# Mutating a nanobody against an ArnR1-like protein

The target is an ArnR1-like winged helix-turn-helix domain-containing protein from unclassified Candidatus Bathyarchaeota.

Target sequence, possibly a single domain: MERRTRYDIYADILEVIMKRGVMGVTRISYGANLPVDRAKEALEFLSERGMVKEADYGGNRGYVITAKGGEYVTAHRTVKRFIDE

Starting nanobody, numbered sequentially along the chain: QVQLQESGGGLVQAGGSLRLSCAASERAFDLLAMGWFRQAPGREREFLAQINWDGSETYYAESVKDRTTISRDNAKNTVYLEMNNLNADDTGIYFCAAGWNWYLRGEEDYDYWGQGTQVTVSS

Folding the sequences together gives this model.
């Protein structure tokens, strides 16, 4: 469903990575329900802001979450609580 | 900032059991991987156990896996460590740790640490 704000999309991407492990763009695109080009743009933004970084774990190359990325998810959940009540 | 507080340490008899708790101040606790470490005097900190964000996967250090259980209660923002059949080698400071990447298990992969709780095993 494409009713998400840009900020919701960032949180969705971060949570997909948190739950599923090191992921490349194509798998993130699928997990966050985004076209690949939109996922690339979001990941560039998240990487530029230091919320994700590239990593290689167990032969899987892709993105992992930084502490700052975790802080974003926390802040996003806090805001959503006010909105969704 | 994730803040962690261990409790349940103290003096335990050899052959006995311990149950430690770690309370987390984090709204997104259900996305955190949680781990337990310990450090004996004069030794390096050693990994004991890890549990993923929803508790569906656990991993244990080989040296303790047959007598140790990690669990979590996401409704209470708490992770637990139970260890049975204690001996003097189990004496040390026990640390709760948290990170956002549950598939990473190194000490350097945990971003947040508690202050630690002392466990002393008497004979």
């Amino acid at each position: 469903m494409e009713r998400r704000t840009r900020y919701d999309i960032y949180a969705d991407i971060l949570e997909v990575i948190m739950k599923r492990g090191v992921m490349g763009v194509t798998r993130i695109s699928y997990g966050a329900n985004l076209p690949v080009d939109r996922a690339k743009e979001a990941l560039e933004f998240l990487s530029e802001r230091g919320m994700v970084k590239e990593a290689d774990y167990g032969g899987n190359r892709g993105y992992v979450i930084t502490a700052k990325g975790g802080e974003y998810v926390t802040a996003h959940r806090t805001v959503k609580r006010f909105i969704d009540e | 900032q994730v803040q962690l507080q261990e409790s349940g340490g103290g003096l335990v008899q050899a052959g006995g059991s311990l149950r430690l708790s770690c309370a987390a101040s984090e709204r997104a606790f259900d996305l955190l991987a949680m781990g337990w470490f310990r450090q004996a005097p004069g030794r390096e900190r050693e990994f004991l156990a890890q549990i993923n964000w929803d508790g569906s996967e656990t991993y244990y250090a080989e040296s303790v896996k047959d007598r140790t259980t990690i669990s979590r209660d996401n409704a209470k923002n708490t992770v637990y460590l139970e260890m049975n059949n204690l001996n003097a080698d189990d004496t040390g400071i026990y640390f709760c740790a948290a990170g956002w990447n549950w598939y990473l298990r190194g000490e350097e992969d945990y971003d947040y640490w508690g202050q630690g709780t002392q466990v002393t095993v008497s004979s």

Every structure and binding outcome here comes from computation rather than experiment.

## R27→S/L31→T

What happens when two CDR1 side chains shrink?

The variant is predicted to bind worse than the start. R27 lay against target R77, T78 and R81, and serine only grazes them. L31 touched target E15, M18, K19 and R77, while threonine keeps just M18. Lost packing is the likely cost.

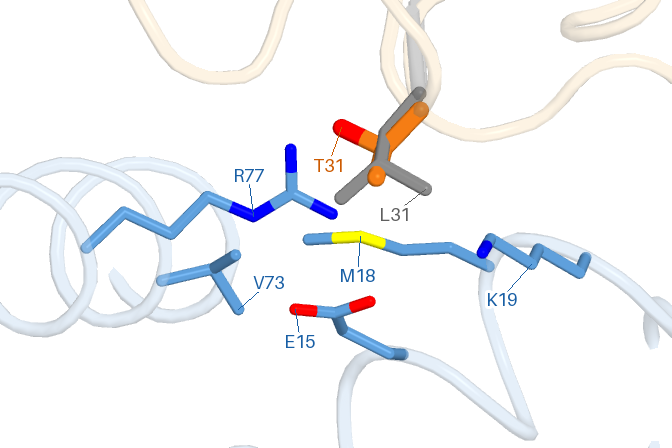
L31→T near target M18 and R77, with the old side chain gray, the new one orange and target residues blue. These views use one predicted model apiece and draw its polar contacts as dashes; only those that persist from model to model count as bonds in the text.

## L31→Y/Y103→F/L104→V

How does the starting design take these CDR1 and CDR3 substitutions?

They are expected to hurt. Y31 hydrogen-bonds to target E15 and R77 but leaves K19. F103 keeps the tyrosine's packing without its backbone hydrogen bond to target Y57, which V104 still touches. Binder E26 also loses target T74, and no single cause stands out.

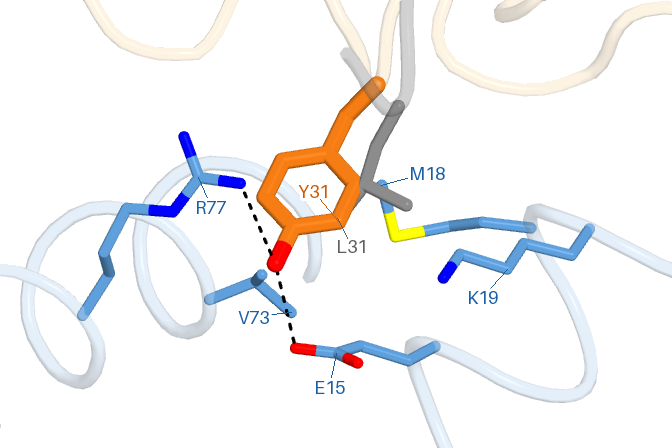
L31→Y beside target E15, M18, V73 and R77.

## D111→H

Does replacing a CDR3 aspartate with histidine matter?

It is predicted to strengthen binding, and this becomes the best design so far. Aspartate hardly reached target A67, whereas histidine rests on both T66 and A67. A larger, mostly neutral ring plausibly suits this uncharged patch.

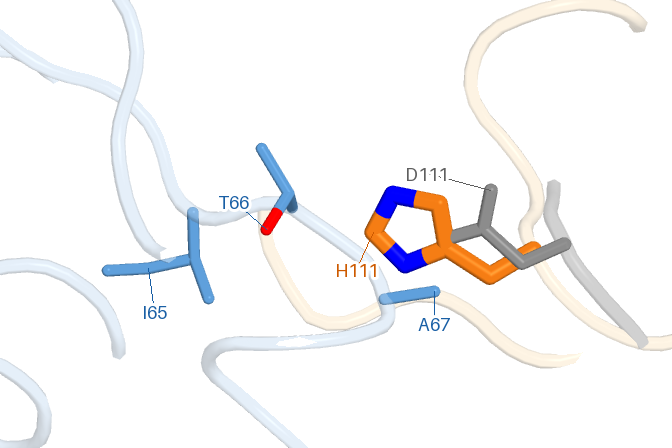
D111→H beside target T66 and A67.

## A28→D

What does another negative charge in CDR1 do?

The result is inferior by the score, so H111 remains the only change kept. Alanine touched target R77, while aspartate forms salt bridges with R77 and R81 and contacts T74. However, binder E26 loses its hydrogen bond to target T74, and binder R27 leaves target R77, which may outweigh the gains.

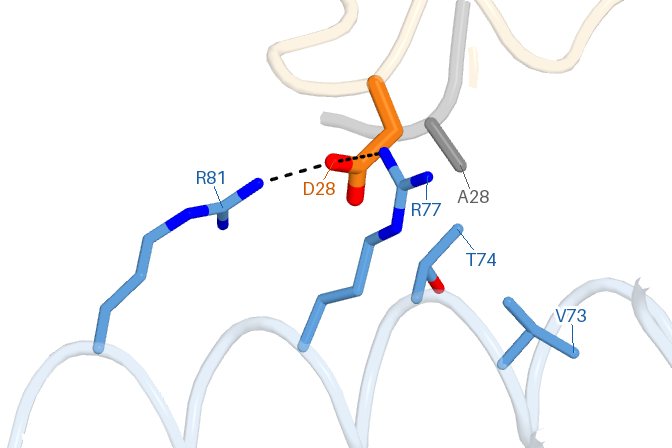
A28→D with target T74, R77 and R81.

## W53→Y/W100→T/N101→I

What follows from replacing two tryptophans and an asparagine?

The variant is predicted to bind far worse. W53 in CDR2 lay on target K19, W100 in CDR3 covered target M18, I65 and G70, and N101 hydrogen-bonded to the target's I65 backbone. No reliable bound arrangement emerges, so the new contacts are unknown.

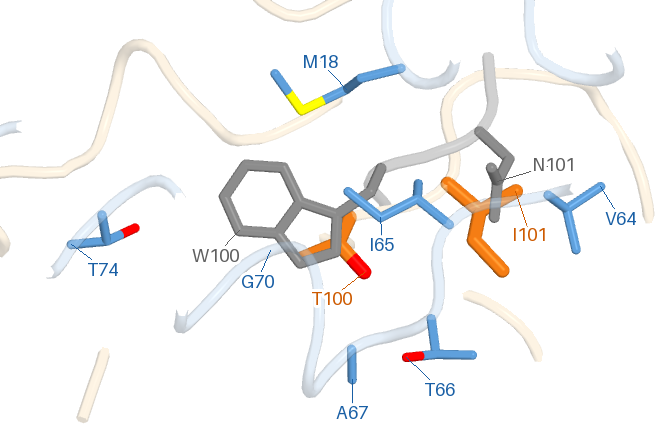
W100→T/N101→I with target M18, I65 and G70.

## A28→D/Y103→N/D109→F

How does D28 fare alongside two CDR3 mutations?

The combination is expected to help, and all three join H111 in the best design so far. D28 again pairs with target R77 and R81. N103 gives up the tyrosine's contact with target G21 and backbone hydrogen bond to Y57. F109 packs against target Y57, where aspartate had no lasting contact. Since D28 alone scored worse, the CDR3 pair probably supplies the benefit or enables it.

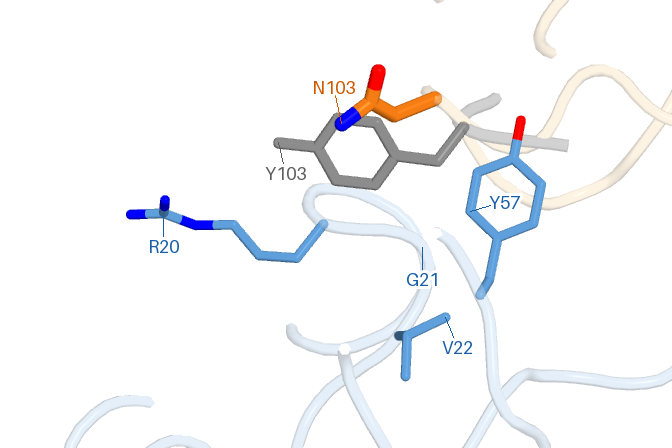
Y103→N near target R20, G21 and Y57.

## R27→W

What if tryptophan takes this CDR1 position?

Binding is predicted to weaken, so R27 stays. Tryptophan packs on target R81 and removes the arginine's like-charge pairing with it. That looks favorable, but binder W100 and Y112 lose hydrogen bonds to target A67 and E71. The local contacts do not explain the outcome.

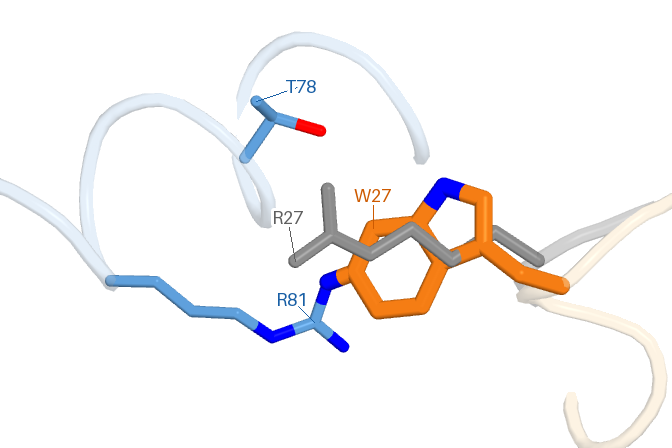
R27→W near target T78 and R81.

## Y112→P

How does proline do at the end of CDR3?

It is expected to hurt greatly. Tyrosine hydrogen-bonded to target E71, while proline makes no stable contact, and binder W100 loses target A67. Proline's constrained backbone may distort the loop.

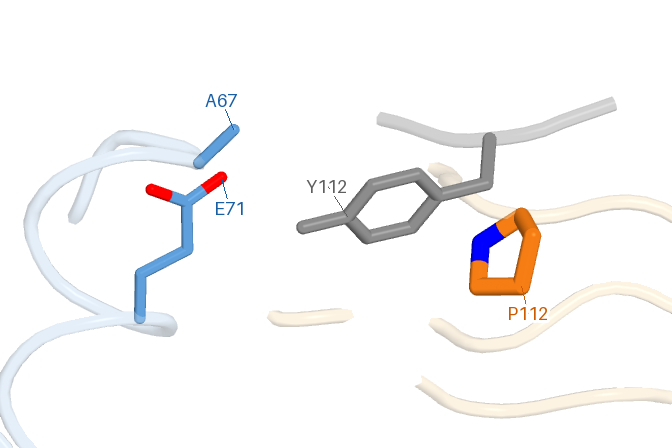
Y112→P with target A67 and E71.

## L104→F/G106→E/F109→E

What comes of a new ring and two glutamates in CDR3?

This variant is far inferior by the score. F104 retains the leucine's contacts with target V22, Y57 and V64 but misses G21. G106 skimmed target Y57 and F109 packed against it, yet neither glutamate engages the target. Charged side chains probably suit this largely nonpolar surface poorly.

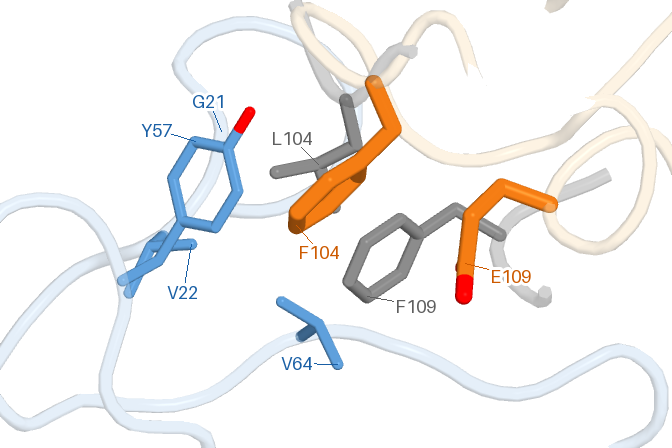
L104→F/F109→E with target G21, V22, Y57 and V64.

## D30→P/R105→S

What happens when CDR1 and CDR3 each give up a charge?

Predicted binding weakens sharply. P30 loses the aspartate's salt bridge to target R77, and S105 lacks the backbone hydrogen bond that R105 made to target Y57. Either loss could matter, as could proline's rigidity.

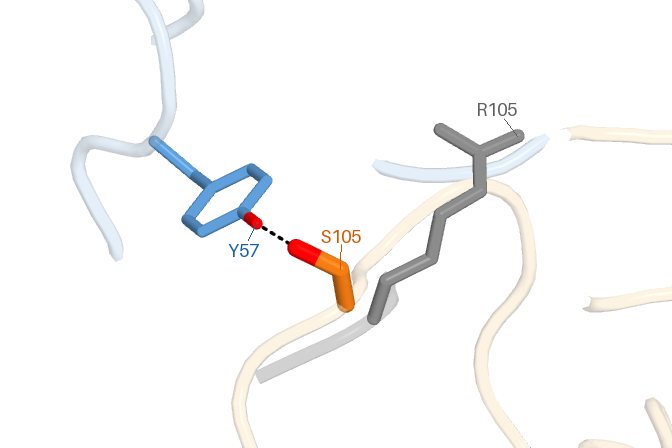
R105→S beside target Y57.

## L31→I/N101→S/Y112→G

How does a leucine isomer fare with two smaller CDR3 residues?

The variant is predicted to bind worse. I31 preserves the contacts with target M18 and R77. S101 only brushes target I65, where asparagine packed, and G112 loses the hydrogen bond to target E71. The contacts point toward CDR3, without isolating a cause.

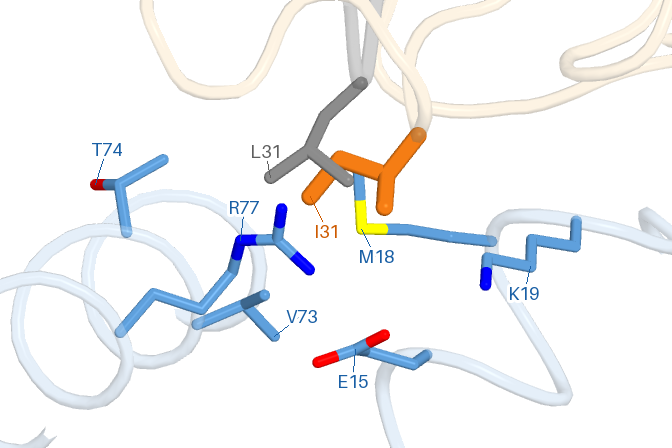
L31→I beside target M18 and R77.

## R27→Y/W100→F

What do tyrosine in CDR1 and phenylalanine in CDR3 bring?

Together they are expected to hurt. Y27 sits on target T74 rather than near R81, and binder D28 loses its salt bridge to R81. F100 keeps target M18, A67 and G70 but loses I65 and T74. It also lacks the ring NH that can hydrogen-bond to the A67 backbone.

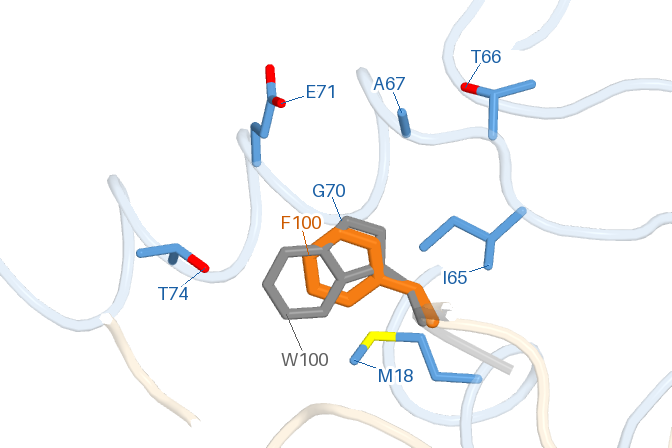
W100→F among target M18, I65, A67, G70 and T74.

## L31→F

What difference does an aromatic ring make here on its own?

Phenylalanine is inferior by the score, so leucine stays. The ring keeps target M18 and R77 and adds V73, while binder W100 loses its hydrogen bond to target A67. The extra bulk may shift the fit, but the contacts offer no clear explanation.

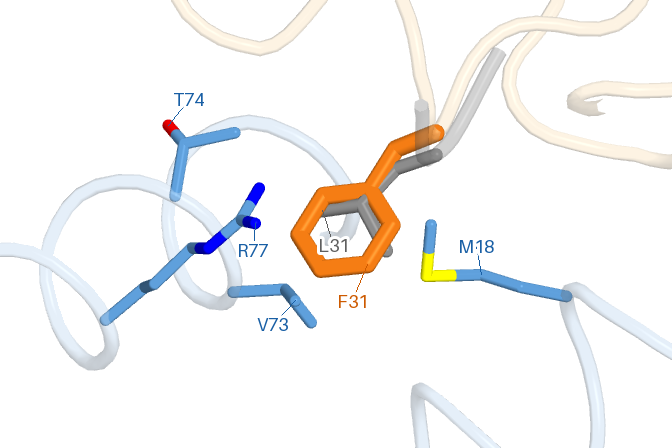
L31→F beside target M18, V73 and R77.

## N103→L/L104→I

How do two branched, nonpolar replacements in CDR3 perform?

They are predicted to weaken binding. Like the asparagine, L103 makes little contact. I104 keeps target G21, V22 and Y57 but loses V64, suggesting that leucine's shape fits this patch better.

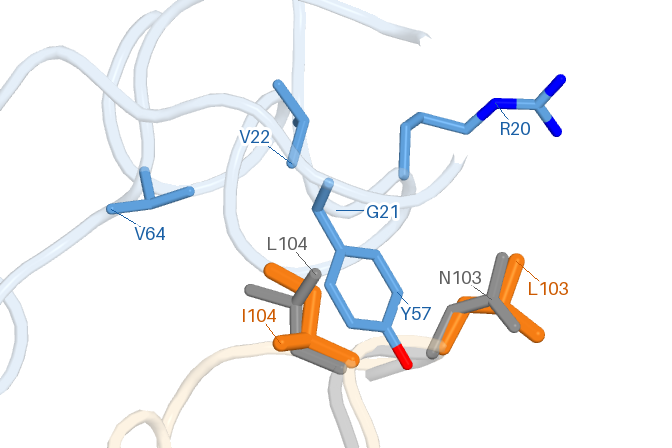
N103→L/L104→I with target G21, V22, Y57 and V64.

## G99→S/G106→A

What is the effect of replacing two CDR3 glycines?

The variant is superior by the score and becomes the best design so far. Position 99 still makes no stable contact, and 106 still only skims target Y57. Binder N101 gains a hydrogen bond to the target's I65 backbone and F109 reaches target A55, while W100 and Y112 lose their hydrogen bonds. Reduced loop flexibility is a possible explanation.

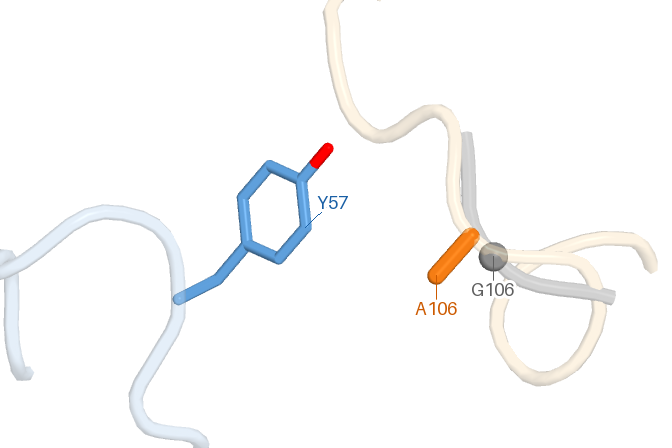
G106→A near target Y57.

## L31→E/F109→M

What do glutamate in CDR1 and methionine in CDR3 do?

The pair is predicted to bind much worse. E31 forms a salt bridge with target R77 but abandons M18, and binder D28 loses both its salt bridges, perhaps through competition. M109 scarcely reaches target A55 and Y57, where phenylalanine packed.

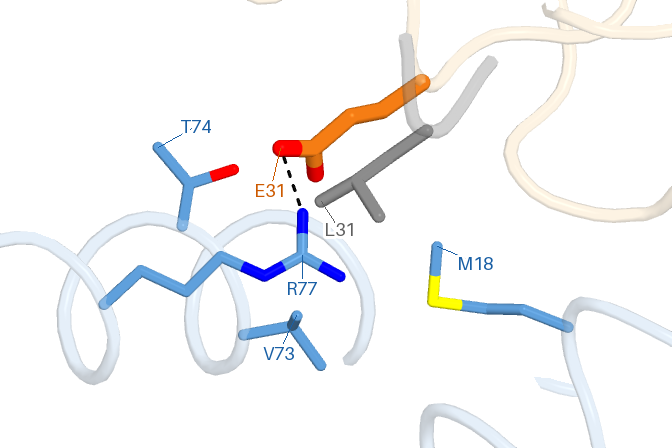
L31→E near target M18 and R77.

## W100→I

How does isoleucine compare with this CDR3 tryptophan?

It is predicted to weaken binding greatly. Isoleucine keeps target M18 and I65 and adds T66, but loses the helix residues A67, G70 and T74. Binder W102 and L104 also lose contacts with target G21. The broad ring probably helps seat the whole loop.

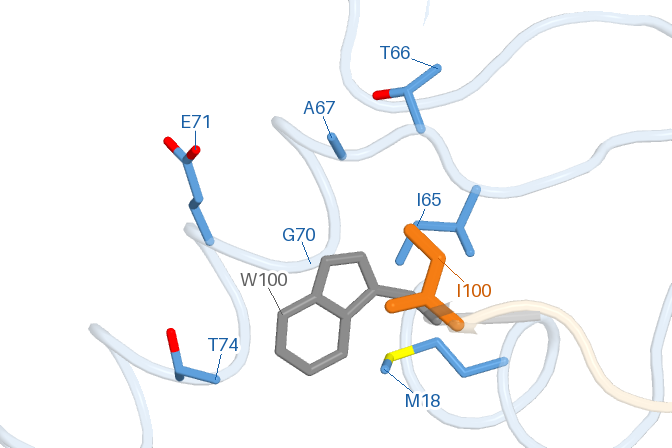
W100→I among target M18, I65, A67, G70 and T74.

## L31→Q/W53→V/L104→S

What results from a mutation in each CDR?

The set is expected to hurt badly. Q31 hydrogen-bonds to target R77 but leaves M18, and binder D28 loses its salt bridges. V53 no longer reaches target K19, and S104 loses all the leucine's packing on target G21, V22, Y57 and V64. Lost nonpolar contact probably contributes.

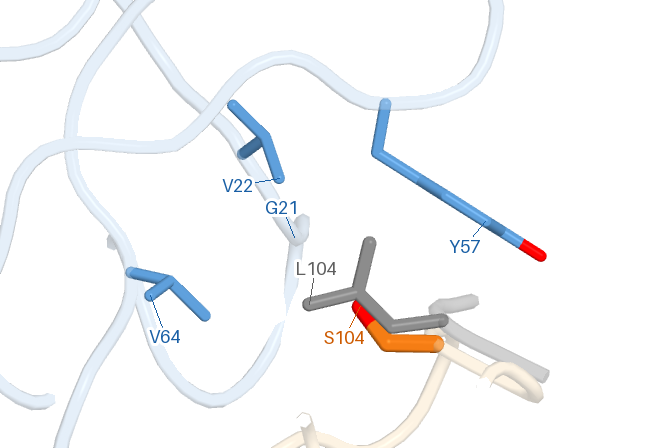
L104→S with target G21, V22, Y57 and V64.

## What the predictions favor

The overall best design carries A28→D/G99→S/Y103→N/G106→A/D109→F/D111→H. It is predicted to bind far better than the start, with a confidently modelled interface.

Final sequence: QVQLQESGGGLVQAGGSLRLSCAASERDFDLLAMGWFRQAPGREREFLAQINWDGSETYYAESVKDRTTISRDNAKNTVYLEMNNLNADDTGIYFCAASWNWNLRAEEFYHYWGQGTQVTVSS

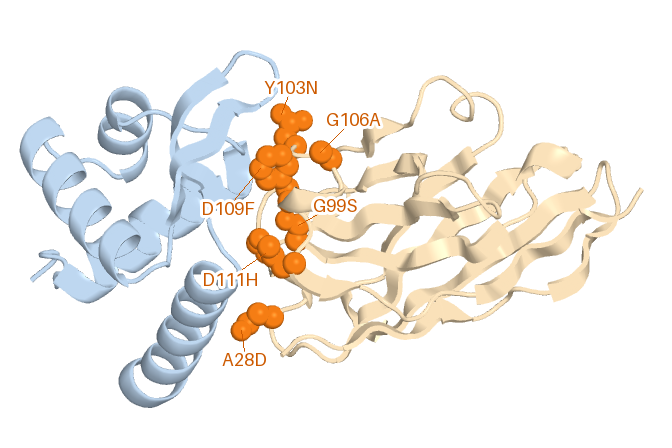
The final complex, with the target pale blue, the binder pale orange and side chains that differ from the start as orange spheres.

In CDR3, the predictions favor tryptophan at 100, spanning target M18, I65, A67, G70 and T74, and histidine at 111 against target T66 and A67. Both are supported by single mutations. Combined mutations suggest leucine at 104 and phenylalanine at 109 for the nonpolar surface around target Y57. Binder N101, W102 and R105 add hydrogen bonds to the target's backbone or to Y57, and W53 in CDR2 covers target K19.

In CDR1, the favored arrangement is leucine at 31 against target M18, with aspartates at 28 and 30 facing the target's arginines, although D28 was only part of a predicted gain when combined with other changes.

The predictions argue against shrinking W100, enlarging L31, putting proline at 30 or 112, and trading nonpolar packing for polar or charged side chains at 31, 104 or 109.